# Changing a nanobody's contacts with a Cyanobium response regulator

The surface this nanobody covered was helical, with leucine and isoleucine side chains lying among charged and polar ones. It belonged to a response regulator from an unclassified Cyanobium, and the sequence used may be just one domain of that protein. All structures and binding outcomes here were predicted by computation, and none was measured experimentally.

Target: MSGHQKHLSVAVVDDDPRIRELLALELADLGSTATVYASAEELLVDPQCPGFDLLLLDLVLPGIDGFKALQRLRAKGHQGQIVIISANWNLGRSQQLIAAGANDYIVKTSLLEQLPELLANLLPGLKPCPGQERALQSA

Starting nanobody: DVQLVESGGGLVQPGGSLRLSCAASESISSSSVMAWYRQGPGEQRELVAVITRRGNTVYADSVKGRFTISRDNAKNMVYLLMSNLRPEDTAVYYCNRFGGPPWGQGTQVTVSS

Numbering runs sequentially along each chain, without an antibody numbering scheme. Every change was made in the nanobody, and each candidate was built on and compared with the best design so far, called the working design.

## p.Phe98His

The p.Phe98His candidate was predicted to bind far less strongly than the working design. In CDR3, Phe98 had rested against target Ile19, Thr109 and Leu112, whereas the histidine variant could not be placed reliably. Histidine keeps a ring but is smaller and more polar, which probably suited this greasy patch poorly.

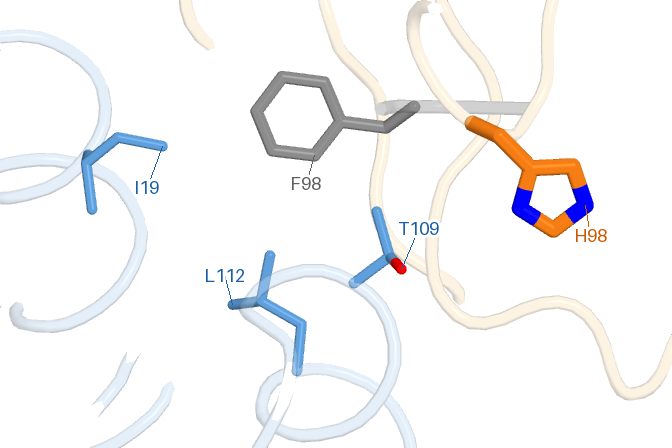
The p.Phe98His variant overlaid on the earlier pose near target Ile19, Thr109 and Leu112, with the old side chain gray, the new one orange and target residues blue. The close-ups each come from a single predicted structure, whose polar contacts are dashed; the text goes by what most predictions agree on, which may be fewer bonds.

## p.Phe98Tyr and p.Gly99Pro

With p.Phe98Tyr and p.Gly99Pro, predicted binding suffered badly. Phe98 had sat on the same patch while Gly99 only grazed target Thr109, and no dependable complex emerged afterwards. Burying a hydroxyl or stiffening CDR3 with proline could each have been responsible.

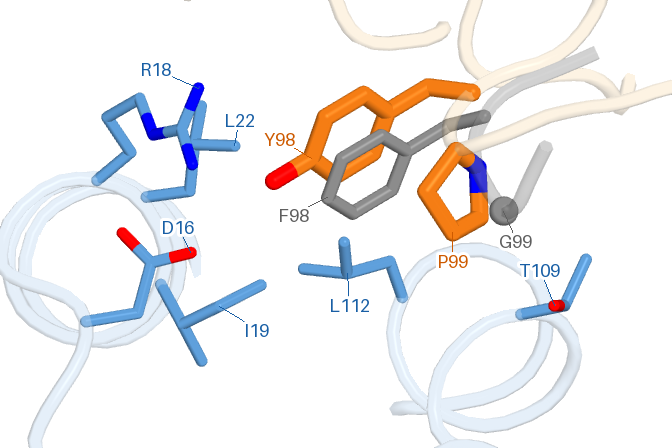
The p.Phe98Tyr and p.Gly99Pro changes near target Ile19, Leu22, Thr109 and Leu112.

## p.Ser31Asp and p.Arg54Lys

Following p.Ser31Asp and p.Arg54Lys, the modelled complex was much less stable. Ser31 in CDR1 had brushed target Glu113, and Arg54 in CDR2 had lain against target Glu26 and formed a salt bridge with Asp29. The new arrangement was uncertain. Aspartate may have repelled Glu113, or lysine may have lacked arginine's reach and hydrogen-bonding geometry.

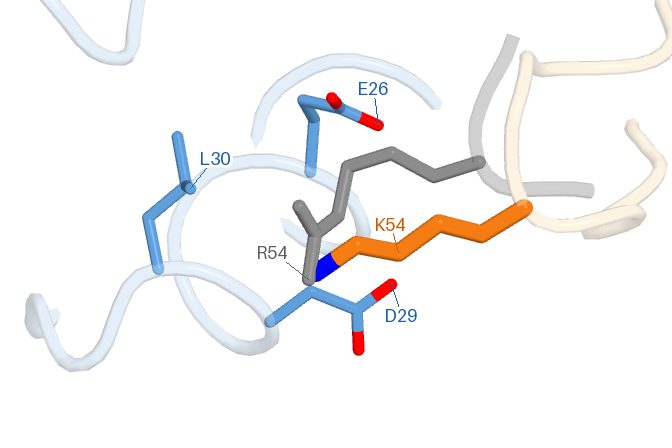
The p.Arg54Lys change beside target Glu26, Asp29 and Leu30.

## p.Phe98Asp and p.Gly99Ala

The computed fit for p.Phe98Asp with p.Gly99Ala was far poorer, and the nanobody found no convincing position. A carboxylate replaced the ring that had covered target Ile19 and Leu112. The cost of stripping water from that charge seemed the likelier cause, although the alanine was not tested alone.

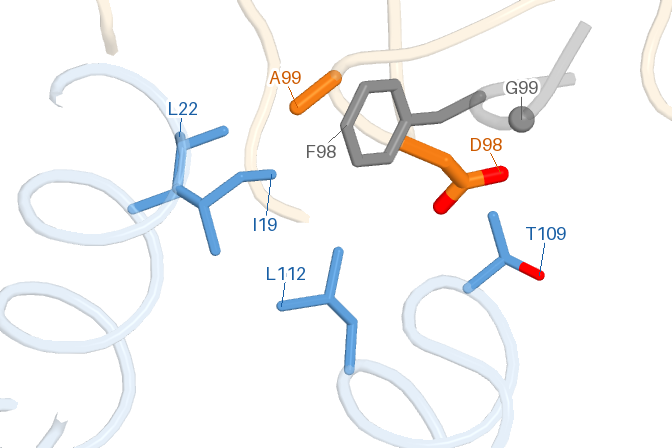
The p.Phe98Asp and p.Gly99Ala changes with target Ile19, Leu22, Thr109 and Leu112.

## p.Arg97Gly

The p.Arg97Gly variant was expected to bind much more weakly than the working design. Arg97 in CDR3 had made a salt bridge with target Glu113, and the glycine version gave no trustworthy complex. Losing that charge pair, perhaps along with some rigidity at the base of the loop, was a plausible explanation.

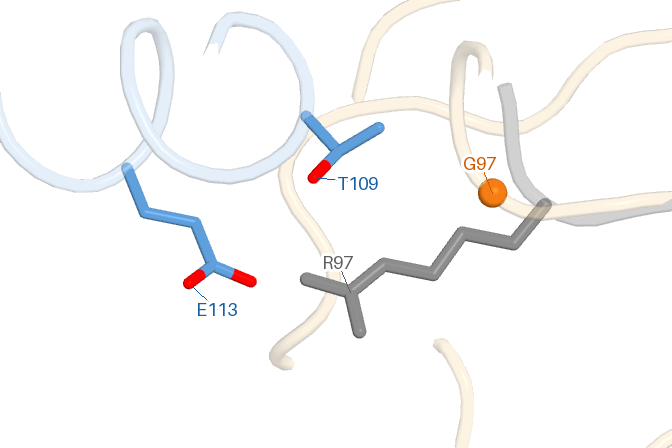
The p.Arg97Gly change near target Thr109 and Glu113.

## p.Thr52His and p.Arg97Asn

For p.Thr52His with p.Arg97Asn, predicted binding fell sharply. Thr52 in CDR2 had nestled against target Leu22 and Glu26, hydrogen bonding to the latter. No reliable placement remained to inspect. Histidine may have crowded that spot, while neutral asparagine could not reproduce the Arg97 salt bridge.

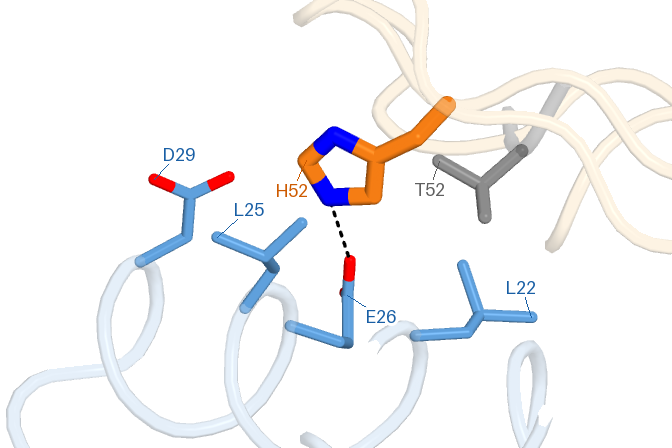
The p.Thr52His change among target Leu22, Leu25, Glu26 and Asp29.

## p.Ser32Asn and p.Phe98Arg

After p.Ser32Asn and p.Phe98Arg, the complex was predicted to be far less stable, with its geometry unresolved. Ser32 in CDR1 had only skimmed target Glu113, so suspicion fell mainly on position 98. A positive charge seemed no better suited to target Ile19 and Leu112 than a negative one.

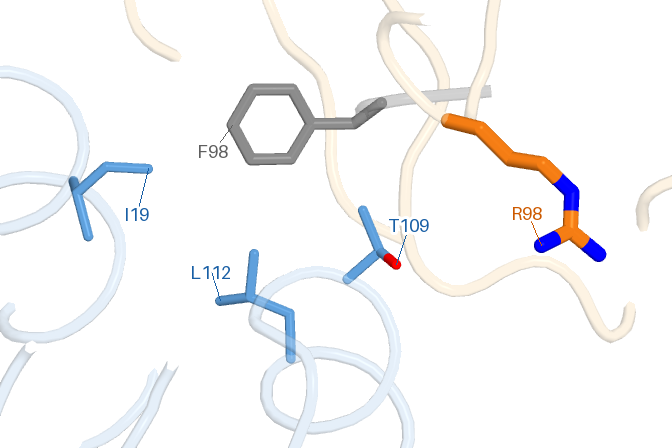
The p.Phe98Arg variant overlaid on the earlier pose near target Ile19, Thr109 and Leu112.

## p.Arg54Gln and p.Tyr59Pro

The modelled interface for p.Arg54Gln with p.Tyr59Pro was much worse, and no clear binding mode emerged. Glutamine lacked the charge that had paired Arg54 with target Asp29. Tyr59 in CDR2 had scarcely reached target Arg18, but proline could have distorted its strand, so either change might have done the damage.

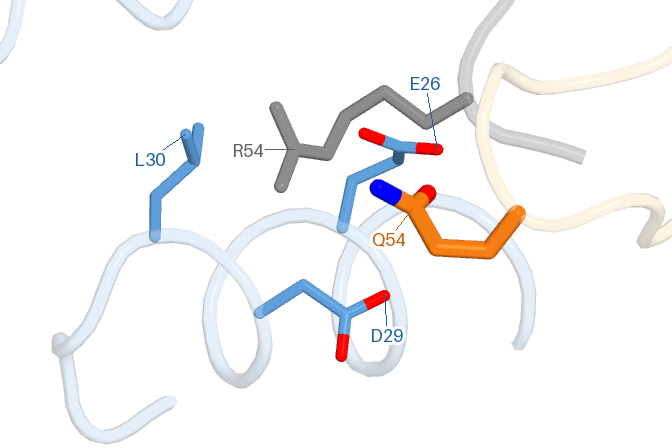
The p.Arg54Gln change beside target Glu26, Asp29 and Leu30.

## p.Gly99Phe and p.Pro101Glu

The candidate carrying p.Gly99Phe and p.Pro101Glu was predicted to bind more strongly and became the working design. Where Gly99 had grazed target Thr109, Phe99 lay against target Ile19, Ala87 and Lys108. Position 101, also in CDR3, made no lasting contact before or after.

Nearby, Phe98 gained target Leu22 and traded its packing on Thr109 for a backbone hydrogen bond, while nanobody Val33 lost its backbone hydrogen bond to target Glu113. Extra nonpolar burial by Phe99 was the natural reading, though Glu101 may have helped by altering the loop.

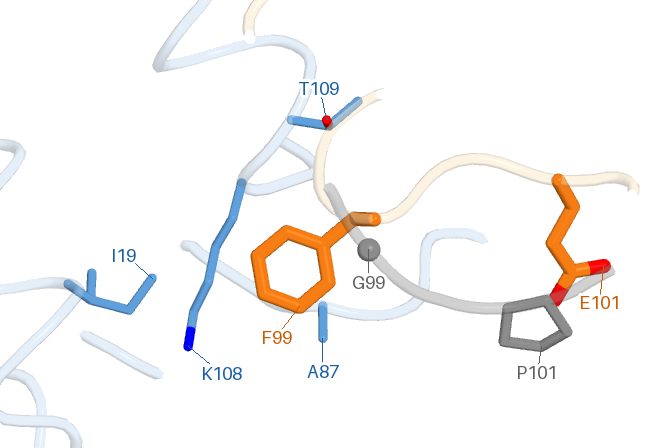
The p.Gly99Phe and p.Pro101Glu changes with target Ile19, Ala87, Lys108 and Thr109.

## p.Arg54Leu and p.Phe99Ile

With p.Arg54Leu and p.Phe99Ile, computed binding deteriorated severely, leaving no credible pose. By then Arg54 had formed its salt bridge with target Glu26 and leaned on Leu30. Leucine removed that charge, and branched isoleucine may not have spanned target Ile19, Ala87 and Lys108 as the ring had. The two effects could not be separated.

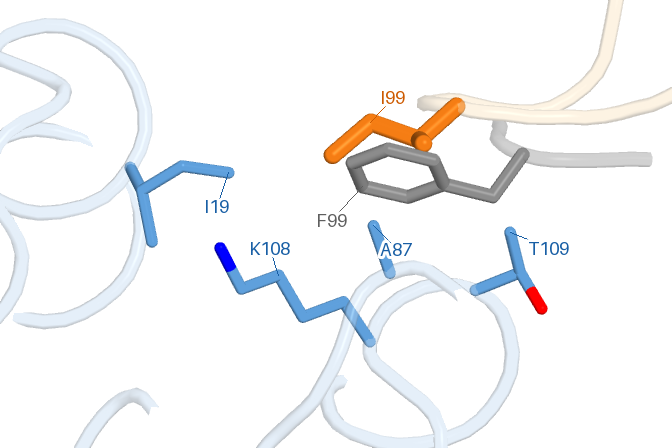
The p.Phe99Ile change near target Ile19, Ala87, Lys108 and Thr109.

## p.Val33Ala and p.Phe98Leu

Following p.Val33Ala and p.Phe98Leu, the modelled complex was more stable, and both changes were kept. Val33 in CDR1 had pressed on target Leu112, which Ala33 hardly reached. Leu98 retained target Ile19 but gave up the packing on Leu22 and Leu112 and the backbone hydrogen bond to Thr109.

Elsewhere, framework Leu47 gained a backbone hydrogen bond to target Arg18, and Phe99 lost target Ala87. The contacts did not readily explain the gain, although smaller nonpolar side chains may have let the nanobody settle differently. Evidently position 98 did not have to be aromatic in this setting.

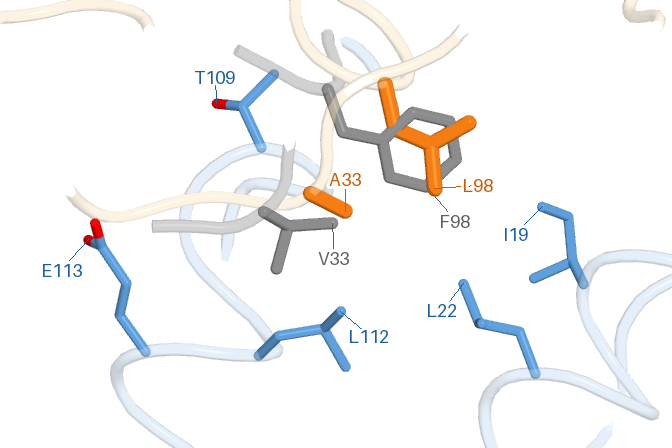
The p.Phe98Leu and p.Val33Ala changes with target Ile19, Leu22, Thr109, Leu112 and Glu113.

## p.Tyr59Gln and p.Gly100Ala

The predicted fit for p.Tyr59Gln with p.Gly100Ala was about equal to that of the working design, which stayed as it was. Before and after, position 59 only brushed target Arg18 and CDR3 position 100 only brushed target Thr109, consistent with little being gained or lost.

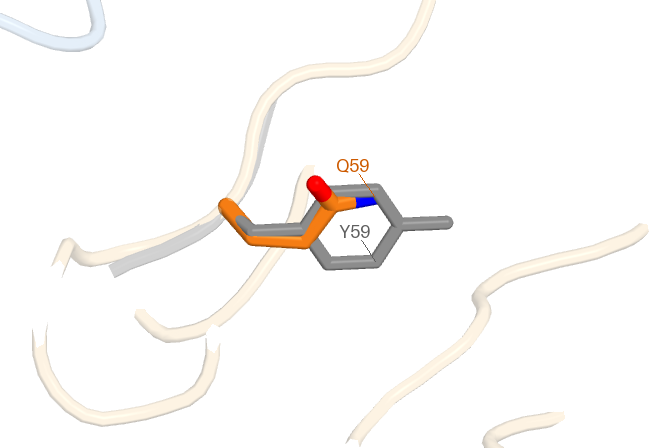
The p.Tyr59Gln change, with no target residue close enough to draw.

## p.Arg53Ser and p.Gly100Tyr

The p.Arg53Ser and p.Gly100Tyr candidate was expected to bind more strongly and was carried forward. Position 53 in CDR2 had no persistent target contact in either form, but Tyr100 settled against target Thr109, which glycine had merely approached. A ring may have covered surface that alanine could not reach, though a contribution from Ser53 remained possible.

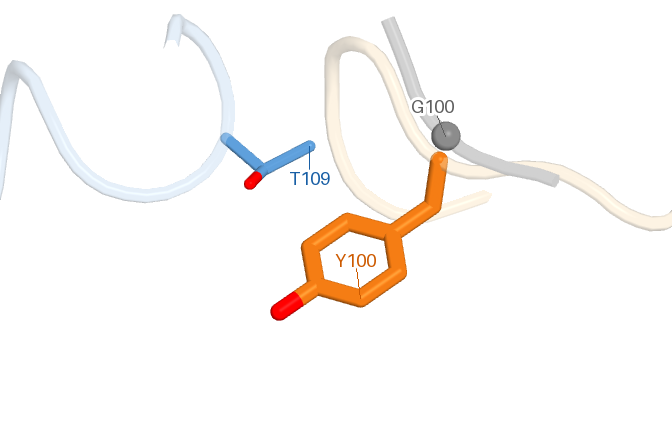
The p.Gly100Tyr change beside target Thr109.

## p.Ala33Val and p.Asn56Arg

For p.Ala33Val with p.Asn56Arg, predicted binding dropped steeply, and the complex was ill defined. Asn56 in CDR2 had rested on target Leu25 and hydrogen bonded to Glu26 and Asp29. Despite its complementary charge, arginine may have been too long for that arrangement. Restoring valine next to target Leu112 could also have undone part of the earlier gain.

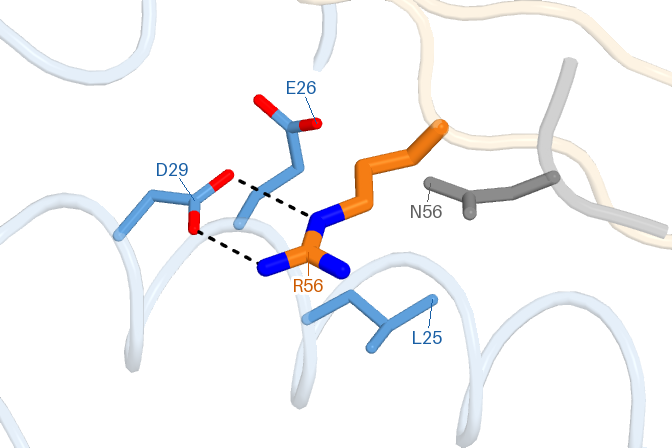
The p.Asn56Arg change near target Leu25, Glu26 and Asp29.

## p.Tyr59Leu and p.Leu98Ser

After p.Tyr59Leu and p.Leu98Ser, the computed complex was far less stable and could not be positioned with confidence. Tyr59 had been marginal to target Arg18, and Leu98 by then only lightly touched target Leu22, Thr109 and Leu112. Those faint contacts hardly explained so large a loss. Still, position 59 had tolerated glutamine, whereas every more polar replacement at 98 had accompanied a heavy setback, making serine the stronger suspect.

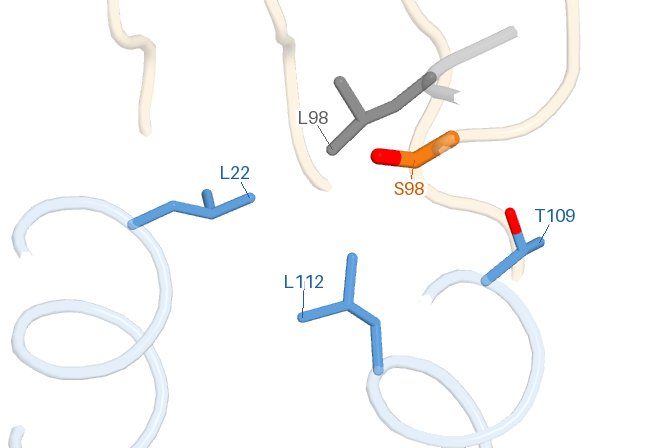
The p.Leu98Ser change with target Leu22, Thr109 and Leu112.

## p.Val58Pro

The modelled interface for p.Val58Pro was much poorer. Val58 in CDR2 had fitted against target Arg18, Glu21 and Leu22, and the proline variant had no dependable placement. Proline lacks a backbone NH and restricts the chain, so it probably disturbed the strand as well as the packing.

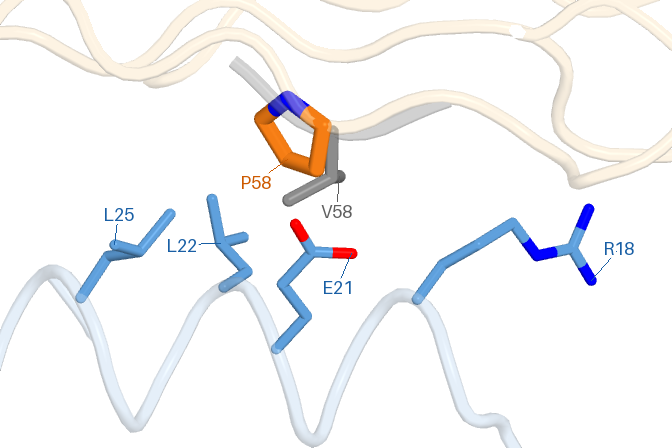
The p.Val58Pro variant overlaid on the earlier pose near target Arg18, Glu21, Leu22 and Leu25.

## p.Ser31Phe

The p.Ser31Phe candidate was predicted to bind more strongly and replaced the working design. At this stage neither serine nor phenylalanine kept steady contact with the target, so the contacts did not explain the improvement. An indirect effect on the shape of CDR1 was one possibility.

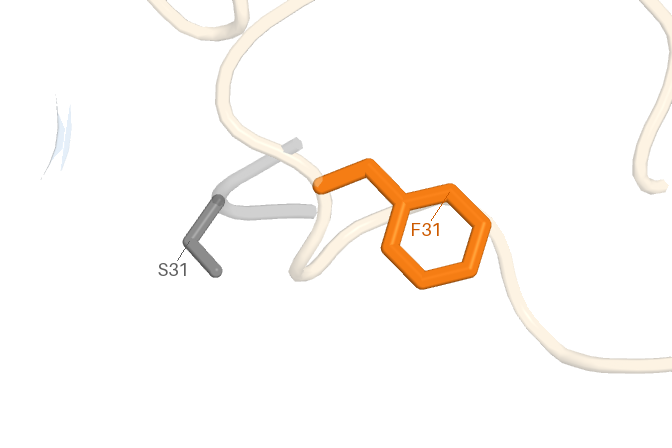
The p.Ser31Phe change, with no target residue near enough to show.

## The resulting design

The best design overall carried p.Ser31Phe, p.Val33Ala, p.Arg53Ser, p.Phe98Leu, p.Gly99Phe, p.Gly100Tyr and p.Pro101Glu. Its predicted binding was far better than that of the starting nanobody, and its interface was modelled with confidence.

Final nanobody: DVQLVESGGGLVQPGGSLRLSCAASESISSFSAMAWYRQGPGEQRELVAVITSRGNTVYADSVKGRFTISRDNAKNMVYLLMSNLRPEDTAVYYCNRLFYEPWGQGTQVTVSS

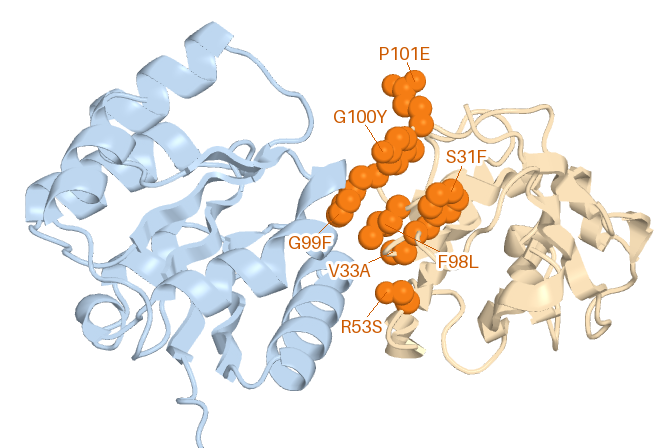
The whole final complex, with the target pale blue, the nanobody pale orange and side chains that differ from the start as orange spheres.

## What this target wants from a binder

Along the target helix from Arg18 to Leu30, the predictions favored keeping the original contacts. Compact nanobody side chains at Val50, Thr52 and Val58 covered target Leu22. Thr52 and Asn56 hydrogen bonded to target Glu26, Asn56 also to Asp29, and Arg54 supplied a salt bridge to Glu26. From the framework, Leu47 engaged target Arg18 and Lys64 paired with target Glu21.

Around target Ile19, Lys108, Thr109 and Leu112, the predictions favored a nonpolar residue at nanobody position 98, with leucine beside Ala33, and aromatic rings at 99 and 100. In the final model, Phe99 covered Ile19, Lys108 and Thr109, Tyr100 also met Thr109, and nanobody Ser32 rested on Leu112. Arg97 was worth keeping, although its salt bridge was not among the final contacts.

The predictions argued against polar or charged side chains at 98, glycine at 97 and proline at 58. They also cautioned against replacing Thr52, Arg54 or Asn56, though those changes were only ever tried alongside others.